# Side-chain recognition between an antibody Fv and a Cro/C1-type HTH protein

The target is a bacterial Cro/C1-type HTH DNA-binding domain-containing protein.

Target sequence: MNKLKLKSFMVLNCDTLETLSKALGITTVTLCYKMNEYKGSEFKQSEIASIKERYNLTPKEIEEIFFN

Starting antibody Fv, numbered sequentially along each chain: VH: QVQLQQSGPELVRPGVSVKISCKGSGYTFTKHYMHWVKQSHAESLEWIGVIDAEDGETNYNQKFKDKATMTVDISSSTAYLELARLTSEDSAIYYCARSRRRRQPMLYWGQGTLVTVSS VL: DIVMTQTPKFLLVSAGDKVTITCKASQSADEDVTWYQQKPGQSPKLLIYYADFQRAGVPDRFTGSGYGTDFTFTISTVQAEDLAVYFCQQFYSDVATFGGGTKVEIK

The predicted pose of the binder on its target:
Amino acid sequence: MNKLKLKSFMVLNCDTLETLSKALGITTVTLCYKMNEYKGSEFKQSEIASIKERYNLTPKEIEEIFFN
Amino acid sequence: QVQLQQSGPELVRPGVSVKISCKGSGYTFTKHYMHWVKQSHAESLEWIGVIDAEDGETNYNQKFKDKATMTVDISSSTAYLELARLTSEDSAIYYCARSRRRRQPMLYWGQGTLVTVSS
Amino acid sequence: DIVMTQTPKFLLVSAGDKVTITCKASQSADEDVTWYQQKPGQSPKLLIYYADFQRAGVPDRFTGSGYGTDFTFTISTVQAEDLAVYFCQQFYSDVATFGGGTKVEIK
Repeated sequence: MNKLKLKSFMVLNCDTLETLSKALGITTVTLCYKMNEYKGSEFKQSEIASIKERYNLTPKEIEEIFFN
Repeated sequence: QVQLQQSGPELVRPGVSVKISCKGSGYTFTKHYMHWVKQSHAESLEWIGVIDAEDGETNYNQKFKDKATMTVDISSSTAYLELARLTSEDSAIYYCARSRRRRQPMLYWGQGTLVTVSS
Repeated sequence: DIVMTQTPKFLLVSAGDKVTITCKASQSADEDVTWYQQKPGQSPKLLIYYADFQRAGVPDRFTGSGYGTDFTFTISTVQAEDLAVYFCQQFYSDVATFGGGTKVEIK
């Protein structure tokens, strides 16, 4: 996943690790692990869908963040 | 822009092997997975397997375990599929396709390589 | 292996018709299903992934839905350029499997 692109959308939407992790129903530590791909950590489909809705992401933005 | 460029058509005799290639460009080759897919007919797609471009670790469809060998060459950003002891049943179009993780969508596909096994 | 049973095998439709294609998985694939379009002479093109995520650049008339074992792909208003074979594919298990395909022809 592209950490810098996700962080840019967090800034644009006034999110921190704390507020985004709460919206996803995960801990800030878990969010940090997924963003850094620590030990193969990755976002679940439901978490990607929530981020899509929260930031109103286009299909291109989803692919650039999570699947490129 | 992500591109997967496959080698050209192969016309081969029964009993020999063929090795086809898939060169990845526009991305970091070692951070992705390469899949191979066989198309025997217009309505028949079969997954051959996947290889981790970083360490060469493979996961094969059991159907193809004794037929296909997948390898990578990191220095040339190229994945290879070798097909052994060819028969007419191996005549097909073979595609490479890239995913970010082993069990994630294959968003990018090569153009296909036609393999024809002649008598 | 998860068997993907795709129906129908063939559709002959008129431009403007709604096309519906289904895939049934032999066991749960959660949401880990993709839909491909393959036009004559071309490689497969991924249109839908994770059952209902639309690929970038894919027209809005193409949608997908489903979870578990039952998956649906829809073309809301089919156009002449949609003549193709359509495939579902699961990537939930370690061995990816494809449906048998649906050939869509336009009158």

All structures and binding effects described here are model predictions, and experiments might show something different.

## Round 1: Light-chain R55Q

The light-chain replacement R55Q, in CDR-L2, reduces predicted binding. Arginine forms a salt bridge with target E63, whereas glutamine offers that carboxylate only a neutral hydrogen bond. Light-chain A56 also loses its backbone hydrogen bond to E63. Heavy-chain L107 and Y108 gain contacts with the same glutamate, but these apparently do not repay the losses. The starting design remains the baseline, the design on which the next round builds.

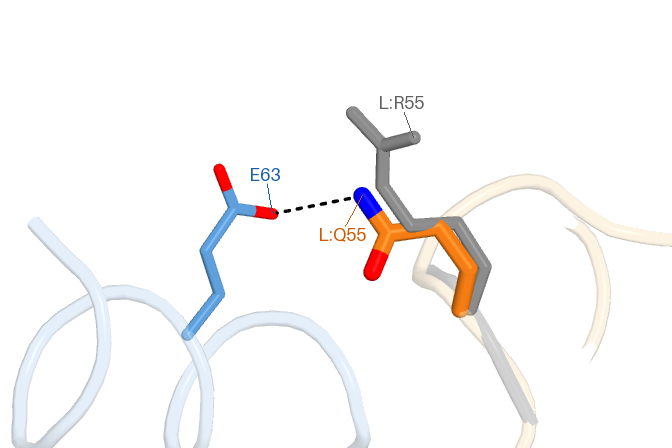
Light-chain R55Q beside target E63, with the old side chain in gray, the new one in orange and target residues in blue. In every panel, a dashed line is a polar contact in that particular model; the text follows the consensus of the predictions, so the two can differ.

## Round 2: Light-chain A56P

Predicted binding is weaker with A56P, at the next position in light-chain CDR-L2. Alanine rests against target P59 and K60 and hydrogen-bonds to E63 through its backbone. Proline touches all of these residues, and heavy-chain L107 gains contact with E63, but the hydrogen bond disappears. Proline has no amide hydrogen to donate, which is a likely reason for the decline. The baseline keeps alanine.

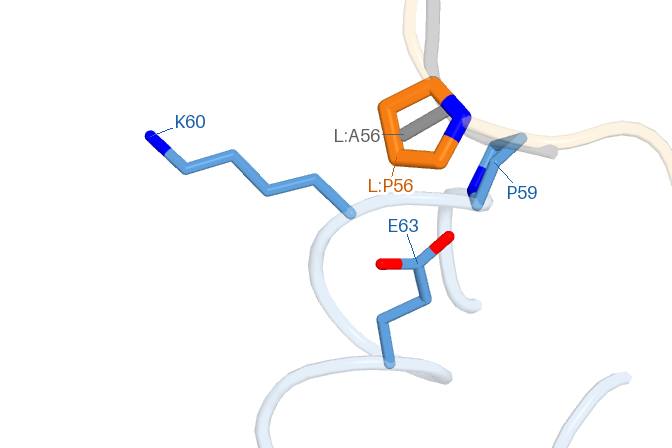
Light-chain A56P with target P59, K60 and E63.

## Round 3: Heavy-chain R101S and light-chain F53W

Together, heavy-chain R101S in CDR-H3 and light-chain F53W in CDR-L2 improve predicted binding. Serine gives up arginine's salt bridge with target E37 and its hydrogen bond to the G40 backbone, and bonds to target E42 instead. Tryptophan covers the same helical patch as phenylalanine, made of target Q45, I48, A49 and I62, and its larger ring may bury more of this mostly nonpolar surface.

The gain comes even though light-chain R55 loses its salt bridge with E63. Neither replacement can be credited separately, and both enter the baseline.

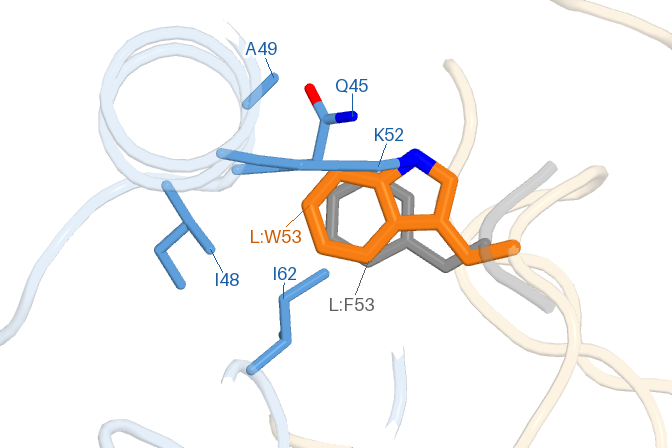
Light-chain F53W with target Q45, I48, A49, K52 and I62.

## Round 4: Heavy-chain R98H and light-chain R55G

Combining heavy-chain R98H in CDR-H3 with light-chain R55G makes predicted binding much weaker. In the baseline, R98 hydrogen-bonds to N68, the target's last residue, while R55 only grazes target P59 and E63. The variant cannot be placed reliably on the target, so its contacts are unknown. Histidine's shorter reach or glycine's extra flexibility could be responsible, but both explanations are conjecture. The pair is discarded.

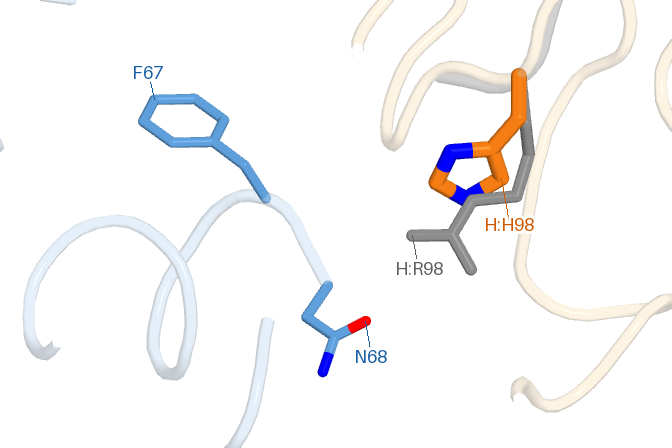
Heavy-chain R98H near target F67 and N68, with the variant laid onto the earlier design's pose.

## Round 5: Heavy-chain R98A

On its own, heavy-chain R98A reduces predicted binding. Alanine cannot replace the hydrogen bond to target N68 and makes no lasting contact with the target. Heavy-chain Y108 takes up a bond to N68, yet the design still falls short. This suggests that a long, positively charged side chain is useful near the target's C-terminal end, and R98 stays.

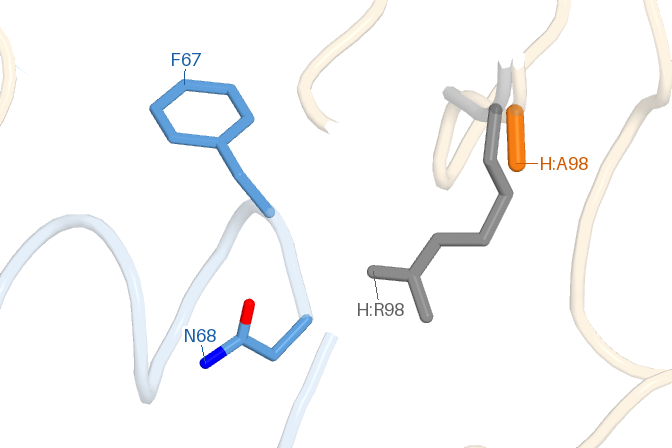
Heavy-chain R98A with target F67 and N68.

## Round 6: Heavy-chain L107F

Predicted binding becomes stronger with heavy-chain L107F in CDR-H3. Leucine lies against target F67, and phenylalanine preserves that contact while extending to target E63. These target residues are about one helical turn apart, so a broad, flat ring can plausibly cover both the aromatic side chain and the glutamate's hydrocarbon stem. F107 joins the baseline.

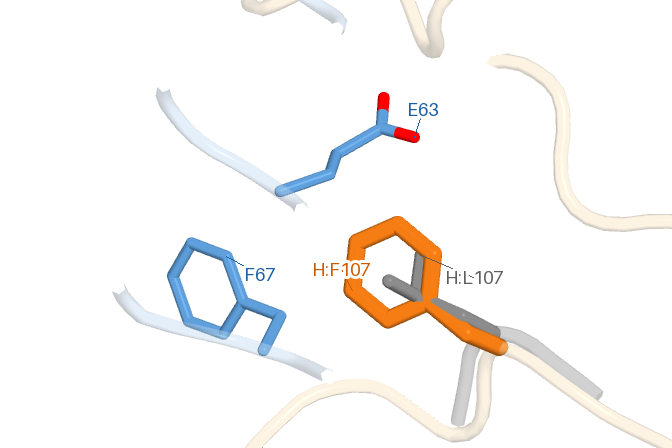
Heavy-chain L107F with target E63 and F67.

## Round 7: Light-chain V95T

Light-chain V95T, in CDR-L3, leaves predicted binding essentially unchanged. Neither valine nor threonine makes a persistent contact with the target. The two have nearly the same shape, and the new hydroxyl finds no partner across the interface, so there seems little to gain or lose. The baseline retains valine.

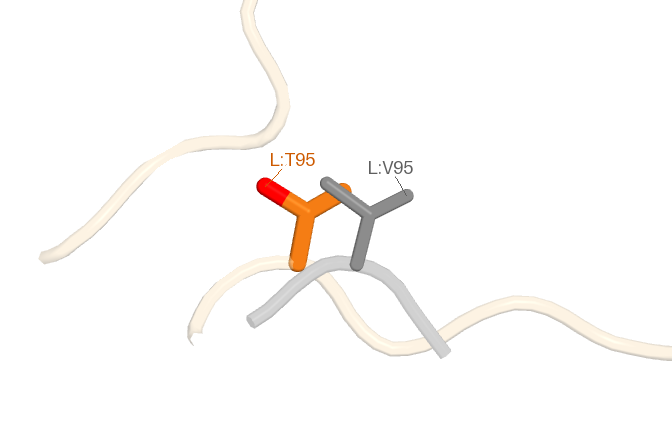
Light-chain V95T, with no target residue close enough to be drawn.

## Round 8: Heavy-chain Q104Y

The heavy-chain replacement Q104Y, in CDR-H3, improves predicted binding. Glutamine hydrogen-bonds to target E42 and touches F67. Tyrosine lies against both and forms a hydrogen bond to the backbone of F43, in a target loop. Its rigid ring and terminal hydroxyl appear well suited to a site that offers nonpolar surface next to an available backbone group.

Elsewhere, light-chain W53 gains contact with target K52, and heavy-chain H32 loses contact with target N68. Y104 is carried forward.

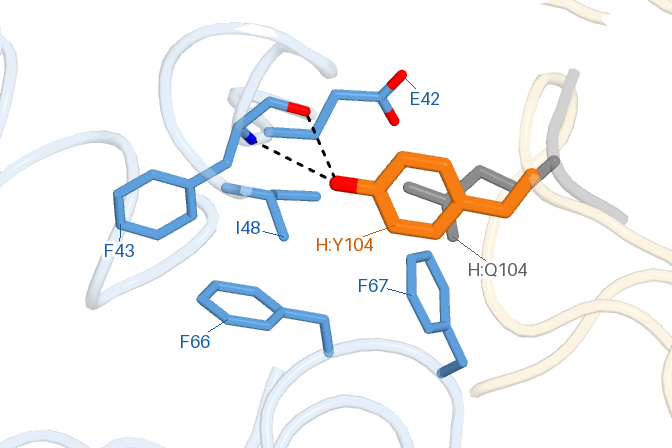
Heavy-chain Q104Y with target E42, F43, I48, F66 and F67.

## Round 9: Light-chain Y50L

With light-chain Y50L in CDR-L2, predicted binding is reduced. Tyrosine spans target Q45 and F67, whereas leucine touches only Q45. A new hydrogen bond from light-chain D32 to Q45 does not make up the difference. Nonpolar character alone therefore seems insufficient here, and the reach and flat face of a ring probably matter. Y50 remains in the baseline.

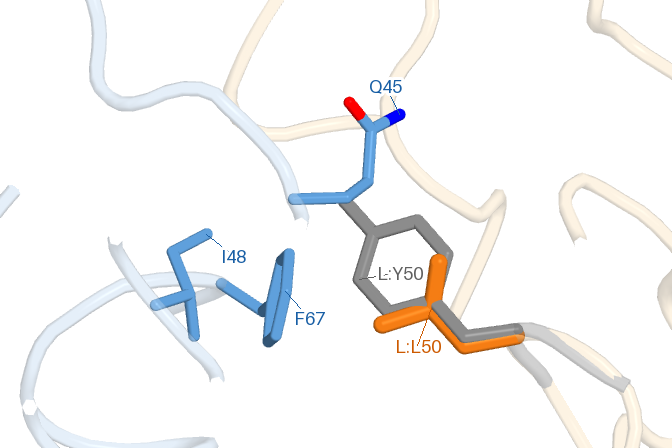
Light-chain Y50L with target Q45, I48 and F67.

## Round 10: Heavy-chain Y104N and light-chain W53F

Heavy-chain Y104N paired with light-chain W53F sharply reduces predicted binding. Asparagine still touches target F67 but loses the E42 contact and the hydrogen bond to the F43 backbone. Phenylalanine retains only target A49 from the patch that tryptophan covers, letting go of I48, K52 and I62. Heavy-chain P105 also parts from F67.

Shrinking both side chains seems to loosen the interface broadly, although the cost cannot be divided between them. Neither replacement is kept.

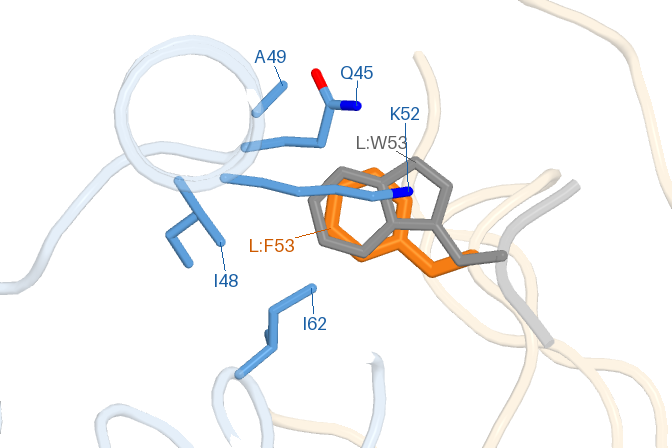
Light-chain W53F with target Q45, I48, A49, K52 and I62.

## Round 11: Heavy-chain Y104A

Heavy-chain Y104A gives weaker predicted binding. With only a methyl group left, the position no longer holds target E42 or F67, and the bond to the F43 backbone is gone. No other contact changes, which supports the view that tyrosine contributes directly through its side chain. The baseline keeps Y104.

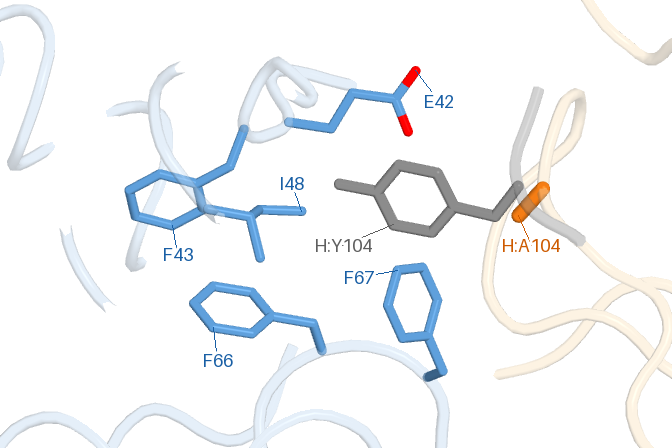
Heavy-chain Y104A with target E42, F43, I48, F66 and F67.

## Round 12: Heavy-chain R100I and light-chain R55K

Predicted binding is far weaker when heavy-chain R100I, in CDR-H3, accompanies light-chain R55K. R100 forms a salt bridge with target E37, lies along F67 and hydrogen-bonds to the N68 backbone. Isoleucine preserves only the F67 contact. Lysine at light-chain position 55 skims target P59 and E63 much as arginine does, while light-chain W53 loses contact with target K52.

The loss of R100's polar interactions is the more plausible cause, though this round does not isolate it. Both arginines stay.

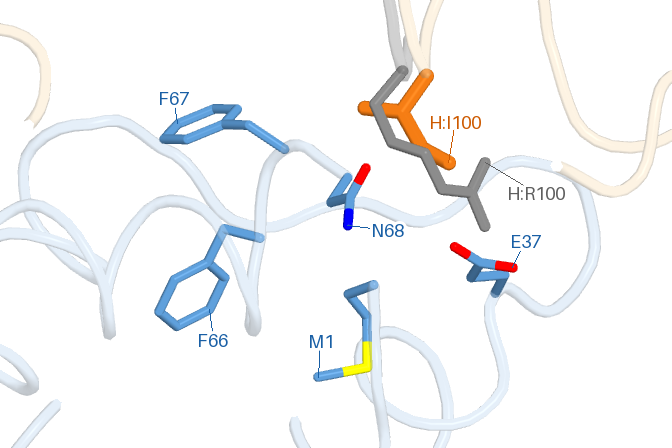
Heavy-chain R100I with target M1, E37, F66, F67 and N68.

## Round 13: Heavy-chain Y108L

Predicted binding is about the same after heavy-chain Y108L, at the end of CDR-H3. Tyrosine only brushes target N68, and leucine makes no consistent target contact, while heavy-chain H32 regains its contact with N68. An aromatic ring at this edge of the interface appears to contribute little. The baseline is left as it is.

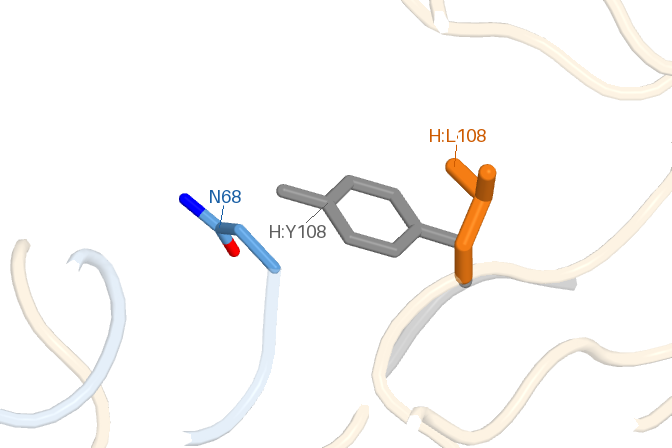
Heavy-chain Y108L beside target N68.

## Round 14: Heavy-chain Y104V and light-chain Y50R

Heavy-chain Y104V and light-chain Y50R together cause a large reduction in predicted binding. Valine maintains contact with target F67 but neither reaches E42 nor bonds to the F43 backbone. Arginine stays against target Q45 and loses F67, and light-chain E31 also loses its contact with Q45.

The variant removes aromatic rings that approach F67 from both chains. Other replacements at each position reduce predicted binding alone, so both probably contribute here. The baseline retains the tyrosines.

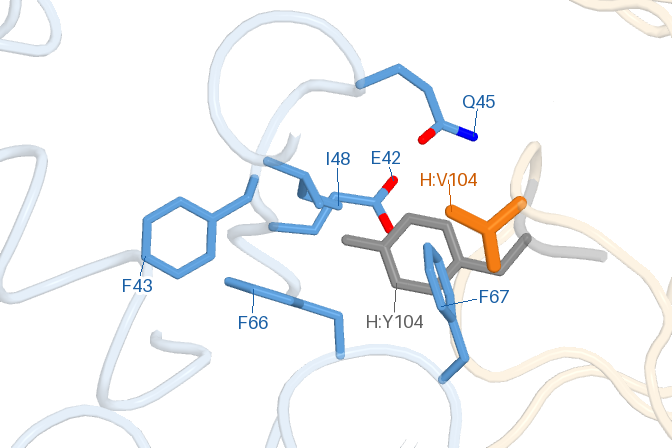
Heavy-chain Y104V with target E42, F43, Q45, I48, F66 and F67.

## Round 15: Light-chain Y50E

Light-chain Y50E weakens predicted binding. Like leucine and arginine before it, glutamate touches target Q45 but not F67, and light-chain W53 additionally loses contact with target I62. Nonpolar, positive and negative side chains have now all missed F67 from this position, which points to the absent ring more than to any particular charge. Glutamate is not adopted.

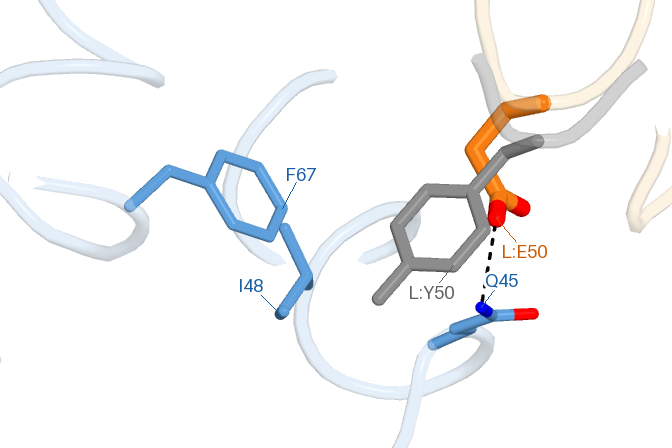
Light-chain Y50E with target Q45, I48 and F67.

## Round 16: Light-chain Y50F and R55K

The light-chain replacements Y50F and R55K leave predicted binding practically unchanged. Phenylalanine reproduces tyrosine's contacts with target Q45 and F67, and lysine remains as marginal to target P59 and E63 as arginine. Unless opposing effects cancel, position 50 needs its ring but can spare the hydroxyl. The tolerance of K55 also strengthens the suspicion that heavy-chain R100I drives the decline in round 12. The baseline continues with Y50 and R55.

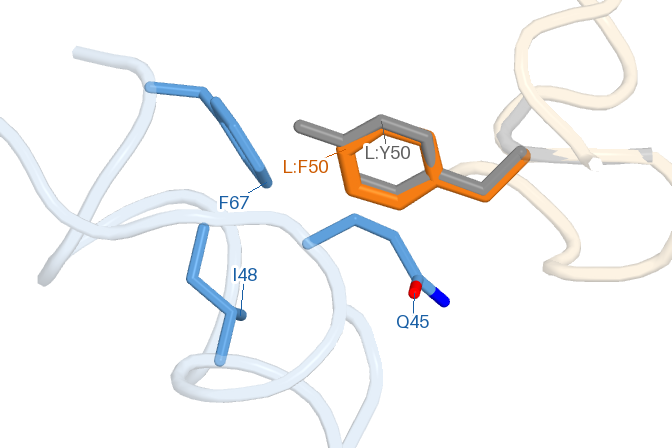
Light-chain Y50F with target Q45, I48 and F67.

## Round 17: Heavy-chain Y104L

Predicted binding is reduced by heavy-chain Y104L. Leucine keeps the contact with target F67 but loses E42 and the hydrogen bond to the F43 backbone, and a renewed contact between heavy-chain H32 and target N68 does not compensate. As the asparagine and valine variants also suggest, touching F67 seems to be only part of this position's role. Tyrosine, which also reaches the target loop, stays.

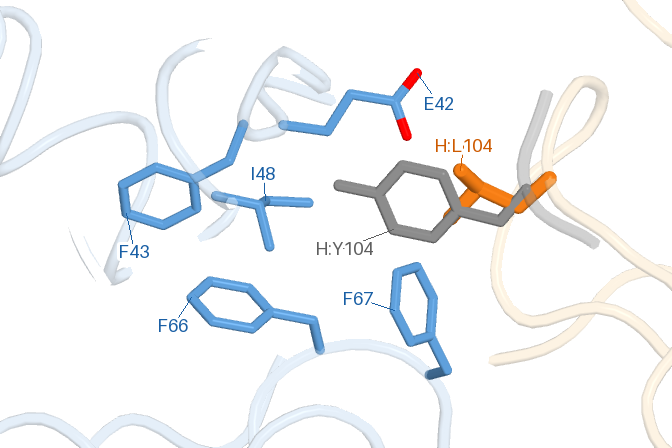
Heavy-chain Y104L with target E42, F43, I48, F66 and F67.

## Round 18: Light-chain A56L

Light-chain A56L results in weaker predicted binding. Leucine preserves the backbone hydrogen bond to target E63 and the contact with K60, but loses alanine's contact with P59. Read alongside the proline variant, this suggests that the position needs both a free backbone amide and a side chain small enough to sit close to the start of the target helix. Alanine is retained.

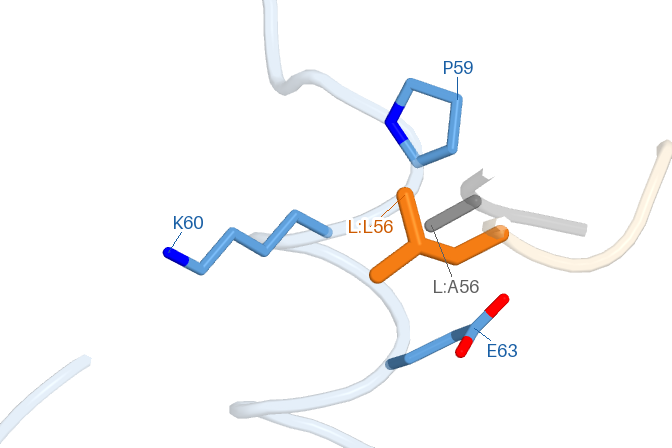
Light-chain A56L with target P59, K60 and E63.

## The final design

The best design is the baseline established in round 8, carrying heavy-chain R101S, Q104Y and L107F and light-chain F53W. Its predicted binding is much stronger than that of the starting design, and its interface is modelled with confidence.

Final sequence: VH: QVQLQQSGPELVRPGVSVKISCKGSGYTFTKHYMHWVKQSHAESLEWIGVIDAEDGETNYNQKFKDKATMTVDISSSTAYLELARLTSEDSAIYYCARSRSRRYPMFYWGQGTLVTVSS VL: DIVMTQTPKFLLVSAGDKVTITCKASQSADEDVTWYQQKPGQSPKLLIYYADWQRAGVPDRFTGSGYGTDFTFTISTVQAEDLAVYFCQQFYSDVATFGGGTKVEIK

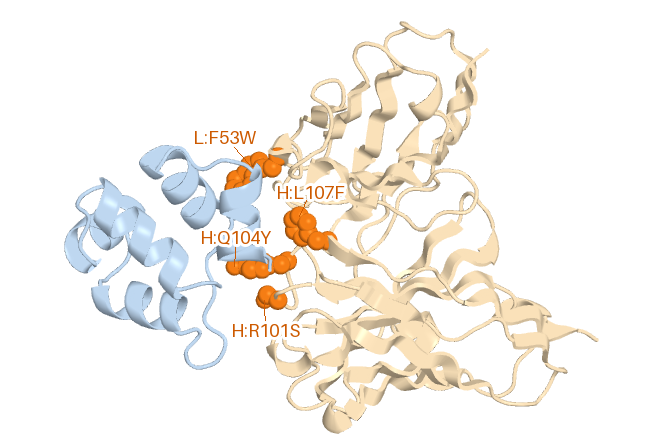
The whole final complex, with the target in pale blue, the binder in pale orange and the side chains that differ from the start as orange spheres.

## What this target wants from a binder

The predictions favor surrounding target F67 with rings from CDR-H3 and the light chain. Heavy-chain Y104, P105 and F107 meet it, along with light-chain framework Y49 and CDR-L2 Y50. The preferred side chains also reach a neighboring feature of the target: tyrosine at heavy-chain 104 bonds to the F43 backbone, phenylalanine at heavy-chain 107 extends to E63, and tyrosine or phenylalanine at light-chain 50 spans to Q45, which light-chain E31 also touches. Tryptophan at light-chain 53 appears to suit the target's I48, A49, K52 and I62 patch, although it is never tested alone.

Around this core, the predictions favor arginine at heavy-chain 100, linking target E37, F67 and N68, and alanine at light-chain 56, close to target P59 and K60 with its backbone bonded to E63. Serine at heavy-chain 101 supplies a hydrogen bond to target E42, with its separate value unresolved. Heavy-chain R98 is worth keeping, though it is not among the final model's main contacts. Heavy-chain 108 and light-chain 95 tolerate the replacements tried, and light-chain 55 appears to accept lysine.

The changes to avoid, on these predictions, are smaller side chains at heavy-chain 104, nonaromatic ones at light-chain 50, proline or added bulk at light-chain 56, and loss of the arginines at heavy-chain 98 and 100.